The target was the archaeal DNA-directed RNA polymerase subunit Rpo11.

Target sequence: MPVKVLARDANELRVRFIGESHTSLQILRERLNSDKGVDYANYFPGHPDLDEPEFFIRTKGKNDPAKILKKLIGDIQGDFSGIKL

Starting minibinder: SNDELARGGEGEIAFYRLVMNGPPDLVLSLERMIFRLQRDVVAQAEPLSIAEAEHSLRFARALYRYARARGFRRVMRLAEDGIRDFEEYLAAQ

Backbone model:
């Protein structure tokens, strides 16, 4: 199922994020909140009956949430680039 | 040595170490989550490179073989979903 954008503006992004583990979401949250351009990020795991977790990002200044997310994606992939199977 | 493997040495983590110590399903889960965000949220800014998608596909295929050999059905399905997503992306390039 696709990730659904629930709200988006210059400094905020909220998405519905079904089928992702709590561990992955926790890692995303921790990395986002460590970014100097991010004011606040969190996820709401959703009701067990609905299984609809939501992820929220609010940024500072002229920091586009989608661009920060893209940069962080590259950072996480870089951390795991040495893994070979 | 085990110390070198435990420290995540340069450019290589032995398959045995990932299996015994680790979260190869976490790595794939993160890569798949990242890919879905790139595709569905970020797509207009910078697409995932062919090399990155090929790396992720190799990893997913290796994880599938490992999980199948062990009967880890949830991990098998995660790997299958990843393989499909990465193959479809690469085919569209």
């Amino acid at each position: 199922m696709p990730v659904k954008v629930l709200a988006r503006d210059a400094n905020e992004l909220r998405v519905r994020f079904i089928g992702e583990s709590h561990t992955s979401l926790q890692i995303l949250r921790e990395r986002l909140n460590s970014d100097k351009g991010v004011d606040y990020a969190n996820y709401f795991p959703g009701h067990p009956d609905l299984d609809e977790p939501e992820f929220f990002i609010r940024t500072k200044g002229k920091n586009d949430p989608a661009k920060i997310l893209k940069k962080l994606i590259g950072d996480i992939q870089g951390d795991f680039s040495g893994i070979k199977l | 040595s085990n110390d070198e493997l435990a420290r995540g040495g340069e450019g290589e983590i032995a398959f045995y170490r990932l299996v015994m110590n680790g979260p190869p399903d976490l790595v794939l889960s993160l890569e798949r989550m990242i890919f879905r965000l790139q595709r569905d949220v970020v797509a207009q800014a910078e697409p995932l490179s062919i090399a990155e998608a090929e790396h992720s596909l190799r990893f997913a295929r290796a994880l599938y073989r490992y999980a199948r050999a062990r009967g880890f059905r949830r991990v098998m399905r995660l790997a299958e979903d990843g393989i499909r997503d990465f193959e479809e992306y690469l085919a569209a390039q």

All structures and outcomes below were computed with a structural model, so they are plausible predictions that no measurement has confirmed.

## Step 1: Phe15Ile

Phe15Ile, in the binder's second helix, left predicted affinity essentially unchanged. The isoleucine rested against target Ile27, but the starting design had no reliable placement on the target, so there were no earlier contacts to compare. The starting design remained the parent, the best design so far and the basis for the next step.

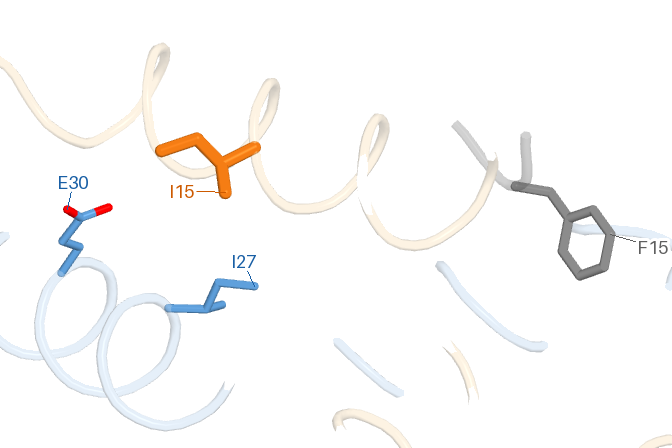
Phe15Ile near target Ile27 and Glu30, with the parent overlaid on the new pose, the old side chain gray, the new one orange and target residues blue. The close-ups each come from a single predicted structure, whose polar contacts are dashed; only those that persist from model to model count as bonds in the text.

## Step 2: Met33Gln and Asp40Thr

Met33Gln and Asp40Thr, both in the third helix, together decreased predicted affinity and were dropped. One made a hydrophobic side chain polar and the other removed a negative charge. Neither parent nor variant had a dependable pose, so contacts could not show which mattered.

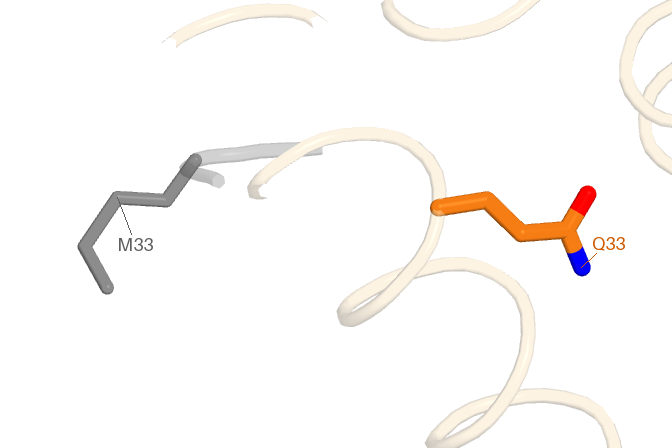
Met33Gln, with the parent overlaid on the new pose and no target residue near enough to draw.

## Step 3: Leu30Ser

Predicted affinity decreased with Leu30Ser, also in the third helix, and the parent stood. The binding mode was uncertain before and after. Serine is small and polar, so the position may have needed the hydrophobic bulk that leucine supplied.

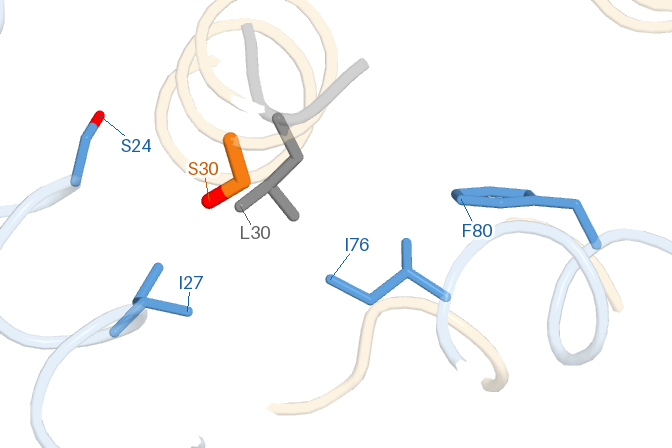
Leu30Ser with target Ser24, Ile27, Ile76 and Phe80.

## Step 4: Glu46Arg

Glu46Arg, in the loop after the third helix, decreased predicted affinity and was set aside. The mutation reversed a charge, but without a trustworthy pose for either design, the loss could not be traced to a contact.

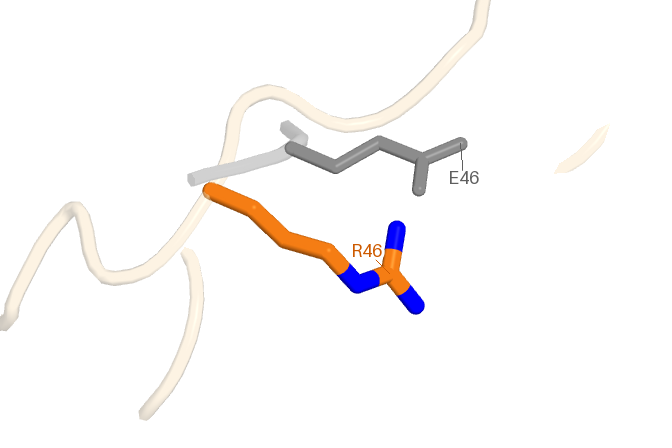
Glu46Arg, with the parent overlaid on the new pose and no target residue within drawing range.

## Step 5: Leu30Phe

Leu30Phe greatly increased predicted affinity, and this variant became the parent. The previously unsettled binder now took a defined pose, with Phe30 lying against target Ser24, Ile27 and Ile76 and forming a backbone hydrogen bond to that serine.

The ring probably filled a largely hydrophobic patch on the target's helices more completely than leucine could. That reading also fitted the poorer result with serine.

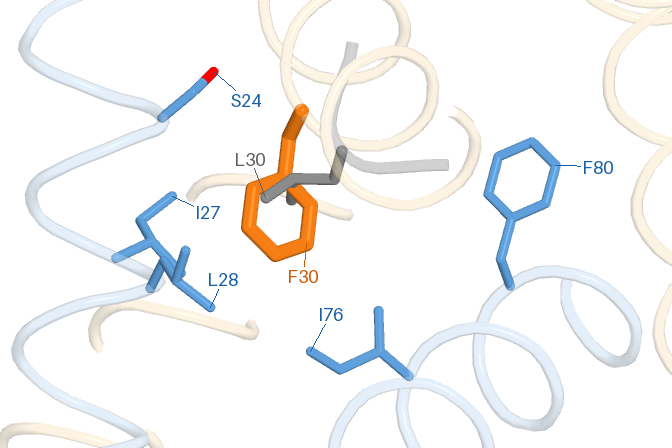
Leu30Phe among target Ser24, Ile27, Leu28, Ile76 and Phe80.

## Step 6: Arg32Tyr

A large decrease in predicted affinity followed Arg32Tyr in the third helix, and it was discarded. The parent's arginine had formed a salt bridge with target Glu20 and a hydrogen bond to the backbone of target Gly19. With tyrosine the binder could not be placed reliably, perhaps because a neutral ring could not replace a flexible positive charge beside this acidic loop.

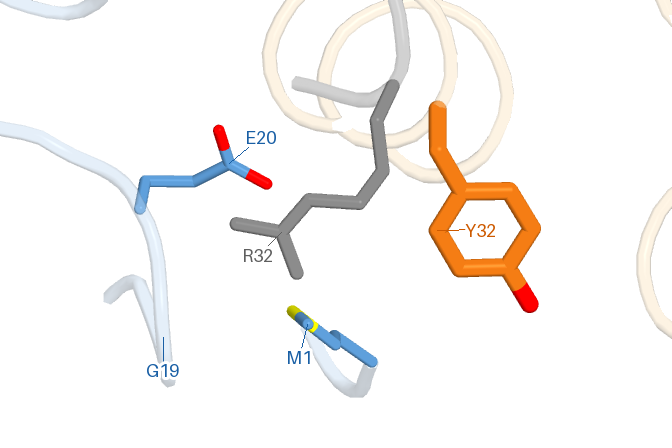
Arg32Tyr with target Met1, Gly19 and Glu20.

## Step 7: Gly8His and His55Leu

Gly8His in a loop and His55Leu in the fourth helix jointly decreased predicted affinity, so neither was kept. Binder position 8 made no lasting contact in either form. His55 had hydrogen-bonded to the backbone of target Gly74, whereas leucine only leaned on target Gly74 and Gln77. Losing that bond or the loop glycine's flexibility could each have contributed.

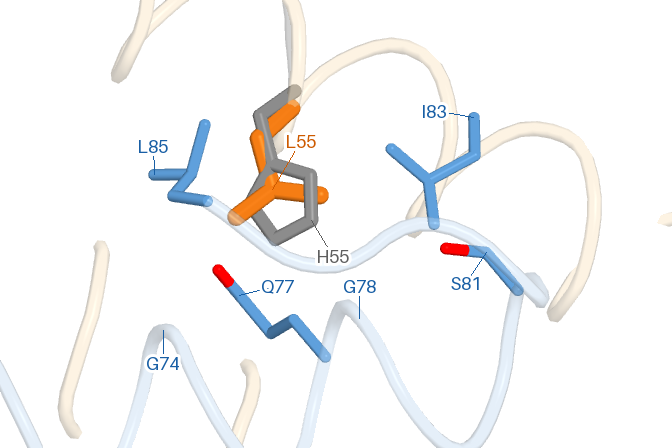
His55Leu with nearby target residues, including Gly74, Gln77 and Gly78.

## Step 8: Phe35Tyr

Phe35Tyr, in the third helix, sharply decreased predicted affinity and was rejected. Phenylalanine had only grazed target Gln77, yet adding a hydroxyl left the binder without a settled pose. So marginal a contact did not explain the size of the loss.

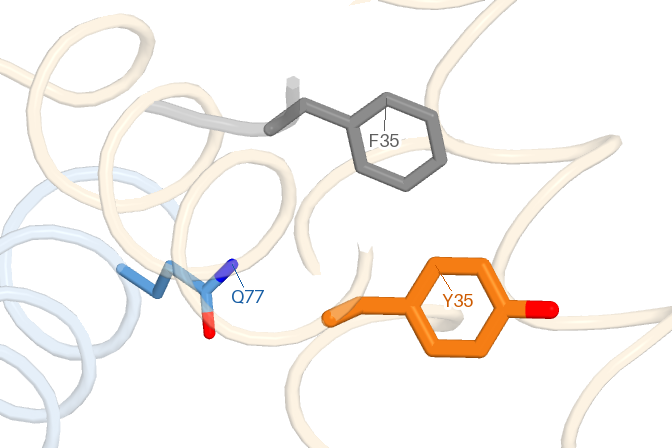
Phe35Tyr beside target Gln77, with the variant overlaid on the parent's pose.

## Step 9: Phe30Asn and Arg32His

Combining Phe30Asn with Arg32His decreased predicted affinity steeply, and the parent was retained. The variant had no credible pose. Asparagine removed the ring that had covered target Ile27 and Ile76, while histidine, shorter than arginine and mostly neutral, was unlikely to sustain the salt bridge to target Glu20. Both ideas agreed with earlier steps, but their shares could not be separated.

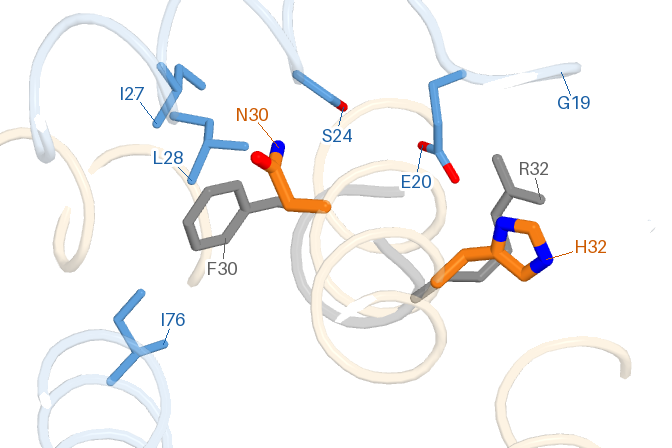
Phe30Asn and Arg32His with target Gly19, Glu20, Ser24, Ile27, Leu28 and Ile76.

## Step 10: Arg36Tyr

With Arg36Tyr in the third helix, predicted affinity decreased greatly, so arginine stayed. It had hydrogen-bonded to the backbones of target Met1 and Ile18, lain against target Val3 and Phe17, and formed a salt bridge with target Glu20. The tyrosine variant lacked a defined binding mode. Arginine's long nonpolar stem and charged tip probably suited this mixed surface in a way a rigid ring could not.

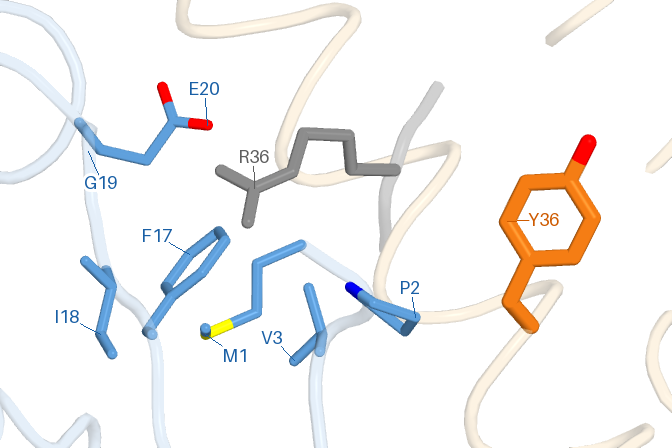
Arg36Tyr overlaid on the parent's pose, near target Met1, Val3, Phe17, Ile18 and Glu20.

## Step 11: Asp40Lys and Ala45Tyr

Asp40Lys and Ala45Tyr, in the third helix, produced a large increase in predicted affinity, and both passed into the new parent. Ala45 had scarcely reached target Arg8 and Ala66, while tyrosine packed against both. Lys40 kept the aspartate's contact with target Val3, but gave up the hydrogen bond to its backbone and the contact with target Pro2.

Elsewhere, binder Ser29 gained hydrogen bonds to target Glu20 and Ser21. Binder Glu31 and Ile34 left target Phe80 and Ile76, respectively, and binder Glu46 lost its salt bridge with target Lys70. Fuller packing by the tyrosine was a plausible cause of the gain, but neither mutation was tested alone.

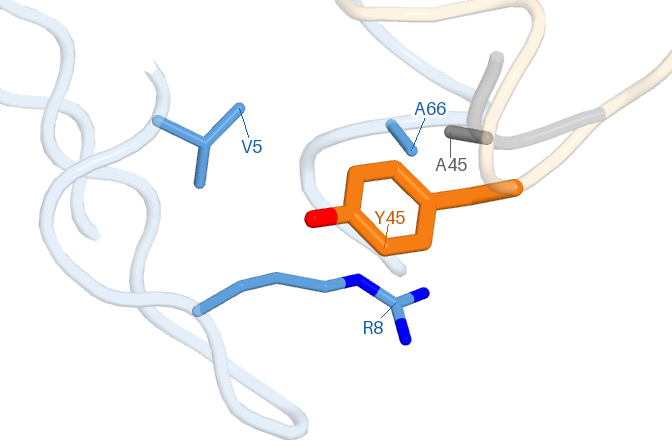
Ala45Tyr with target Val5, Arg8 and Ala66.

## Step 12: Phe15Tyr

Phe15Tyr increased predicted affinity and was carried forward. Phenylalanine had sat on target Ile27, whereas tyrosine met target Ile76, Asp79 and Phe80. A ring with a polar tip may have suited this border between hydrophobic and charged surface.

Binder Val19 also replaced binder Met20 against target Phe80, while binder Leu37 and Val41 lost touch with target Leu28 and Leu13, respectively. The benefit may therefore have involved wider repacking.

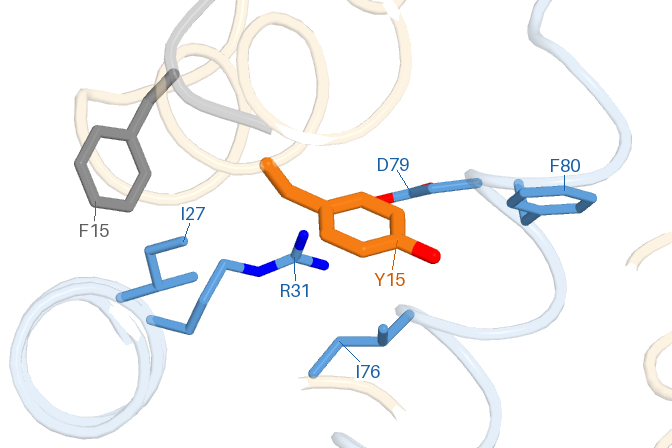
Phe15Tyr with target Ile27, Arg31, Ile76, Asp79 and Phe80, the parent overlaid on the new pose.

## Step 13: Ala14Phe and Phe35Leu

Predicted affinity decreased when Ala14Phe in the second helix accompanied Phe35Leu, and both were dropped. Ala14 had fitted against target Ile27 and Phe35 had brushed target Gln77, but neither replacement held a consistent contact. Binder Glu12 lost its salt bridge to target Arg31 and binder Tyr45 left target Ala66, although binder Arg32 gained a hydrogen bond to the backbone of target Gly19. A ring may have been too large at position 14, but position 35 had already proved sensitive.

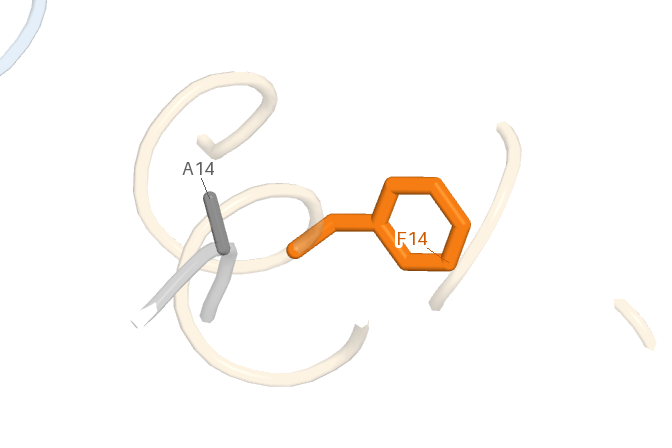
Ala14Phe, with the parent overlaid on the new pose and no target residue close enough to show.

## Step 14: Tyr16Leu

Tyr16Leu, in the second helix, decreased predicted affinity and was not adopted. Tyrosine had reached target Ile83, which the shorter leucine apparently could not. Binder Glu12 also parted from target Arg31 and lay near the like-charged target Asp79, while binder Val19 lost target Phe80. The ring may thus have helped seat the whole helix.

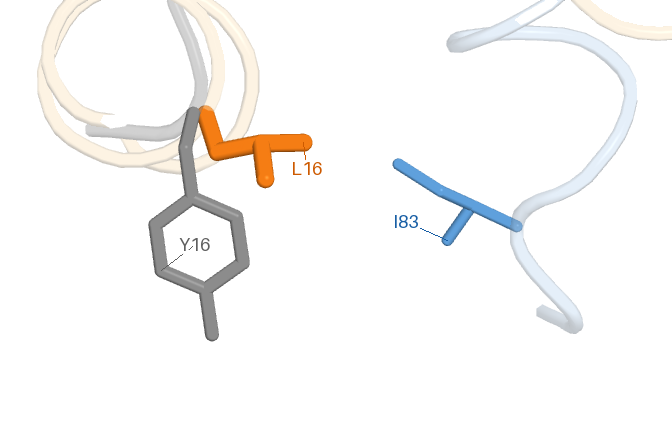
Tyr16Leu beside target Ile83.

## Step 15: Glu10Arg and Tyr45Asp

Pairing Glu10Arg in the second helix with Tyr45Asp greatly decreased predicted affinity, leaving the parent in place. The charges looked favorable: Arg10 removed a likely repulsion with target Glu30, though it hardly met that residue, and Asp45 formed a salt bridge with target Arg8.

However, the tyrosine's packing against target Val5, Arg8 and Ala66 was gone, and binder Glu12 and Val19 lost target Arg31 and Phe80, respectively. The new salt bridge probably did not repay those losses, although the paired mutations left the cause open.

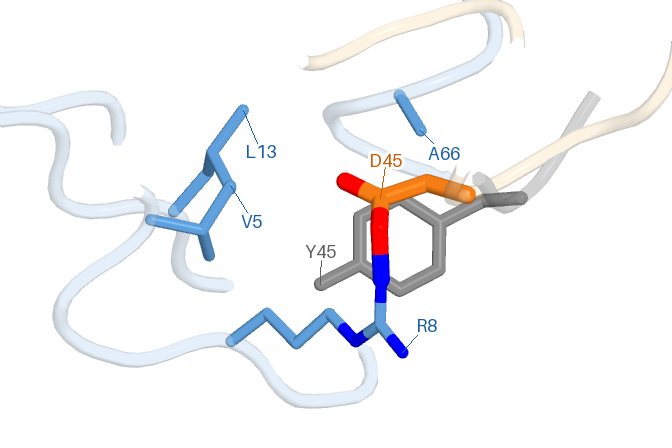
Tyr45Asp with target Val5, Arg8, Leu13 and Ala66.

## Step 16: Glu12Gln and Arg36Phe

Glu12Gln in the second helix and Arg36Phe together decreased predicted affinity, and neither went forward. Gln12 still lay against target Arg31, and Phe36 touched target Val3 instead of Pro2, but the salt bridges to target Arg31 and Glu20 disappeared.

Binder Tyr16 gained contacts with target Ile76, Asp79 and Phe80, while binder Tyr15, Leu18 and Val19 each lost some packing. The result suggested that neutral contacts were a poor substitute for the charge pairs, without showing which pair mattered more.

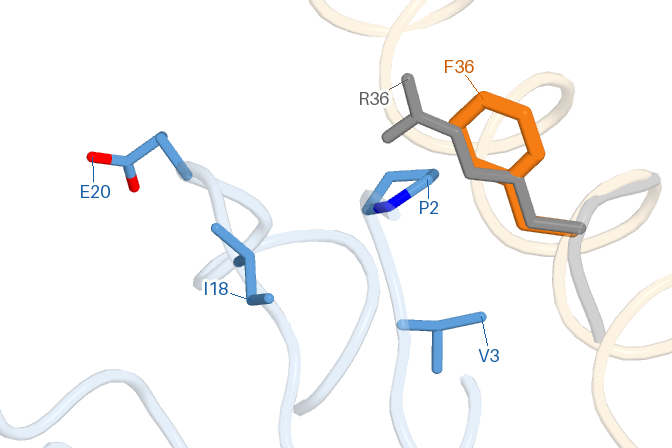
Arg36Phe with target Pro2, Val3, Ile18 and Glu20.

## Step 17: Gln44Met

Gln44Met, late in the third helix, caused a large decrease in predicted affinity and was discarded. Glutamine had only skimmed target Val5, and methionine made no persistent contact. The contacts did not account for so large an effect.

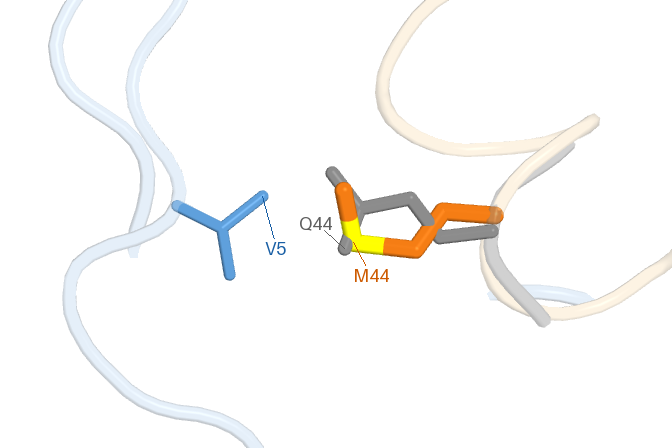
Gln44Met beside target Val5.

## Step 18: Glu52Tyr

Predicted affinity decreased sharply with Glu52Tyr in the fourth helix, and the parent was kept. Glutamate had formed a salt bridge with target Lys70, and the tyrosine variant could not be positioned with confidence. That charge pair may have helped hold the fourth helix against the target.

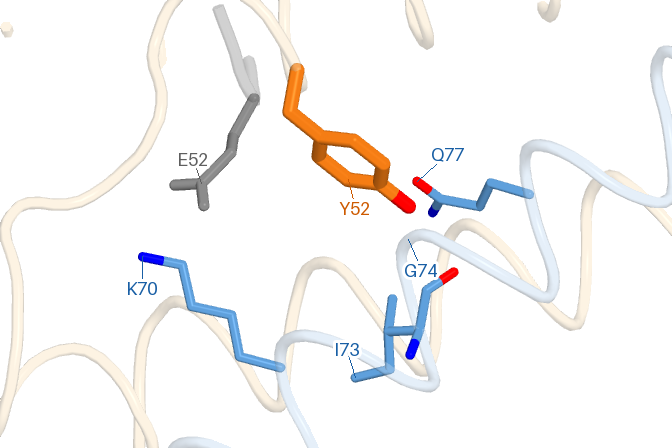
Glu52Tyr overlaid on the parent's pose, with target Lys70, Ile73, Gly74 and Gln77.

## The best design and what the predictions favored

The best design came from step 12 and carried Phe15Tyr, Leu30Phe, Asp40Lys and Ala45Tyr. Its predicted affinity was far above that of the start, and its interface was modelled with confidence.

Final sequence: SNDELARGGEGEIAYYRLVMNGPPDLVLSFERMIFRLQRKVVAQYEPLSIAEAEHSLRFARALYRYARARGFRRVMRLAEDGIRDFEEYLAAQ

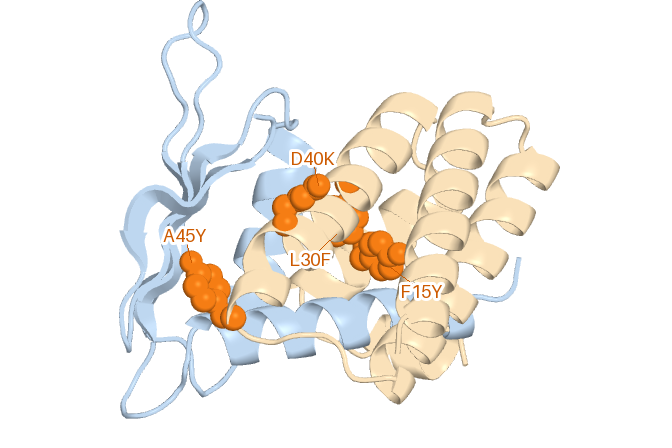
The whole final complex, with the target pale blue, the binder pale orange and side chains that differ from the start as orange spheres.

The predictions favored aromatic side chains against the target's hydrophobic helical surface. The clearest case was binder Phe30 on target Ile27 and Ile76, supported by binder Tyr15 on target Ile76, Asp79 and Phe80, and binder Tyr16 on target Ile83. Binder Tyr45 appeared to extend the packing to target Val5, Arg8 and Ala66, though its evidence came only from paired mutations. Binder Met33, Leu37, Val41, Phe59 and Tyr66 added hydrophobic contacts that were not tested individually.

Around this core, the predictions favored complementary charges: binder Arg36 with target Glu20, binder Glu52 with target Lys70 and, less certainly, binder Glu12 with target Arg31. Arginine was also preferred at binder position 32, although its earlier contacts were absent from the final interface.

They disfavored small polar residues at binder position 30, leucine at 16, and aromatic rings in place of the charges at 32, 36 and 52. They also favored leaving binder Phe35 and Gln44 alone, since even modest changes at these lightly contacting positions greatly decreased predicted affinity.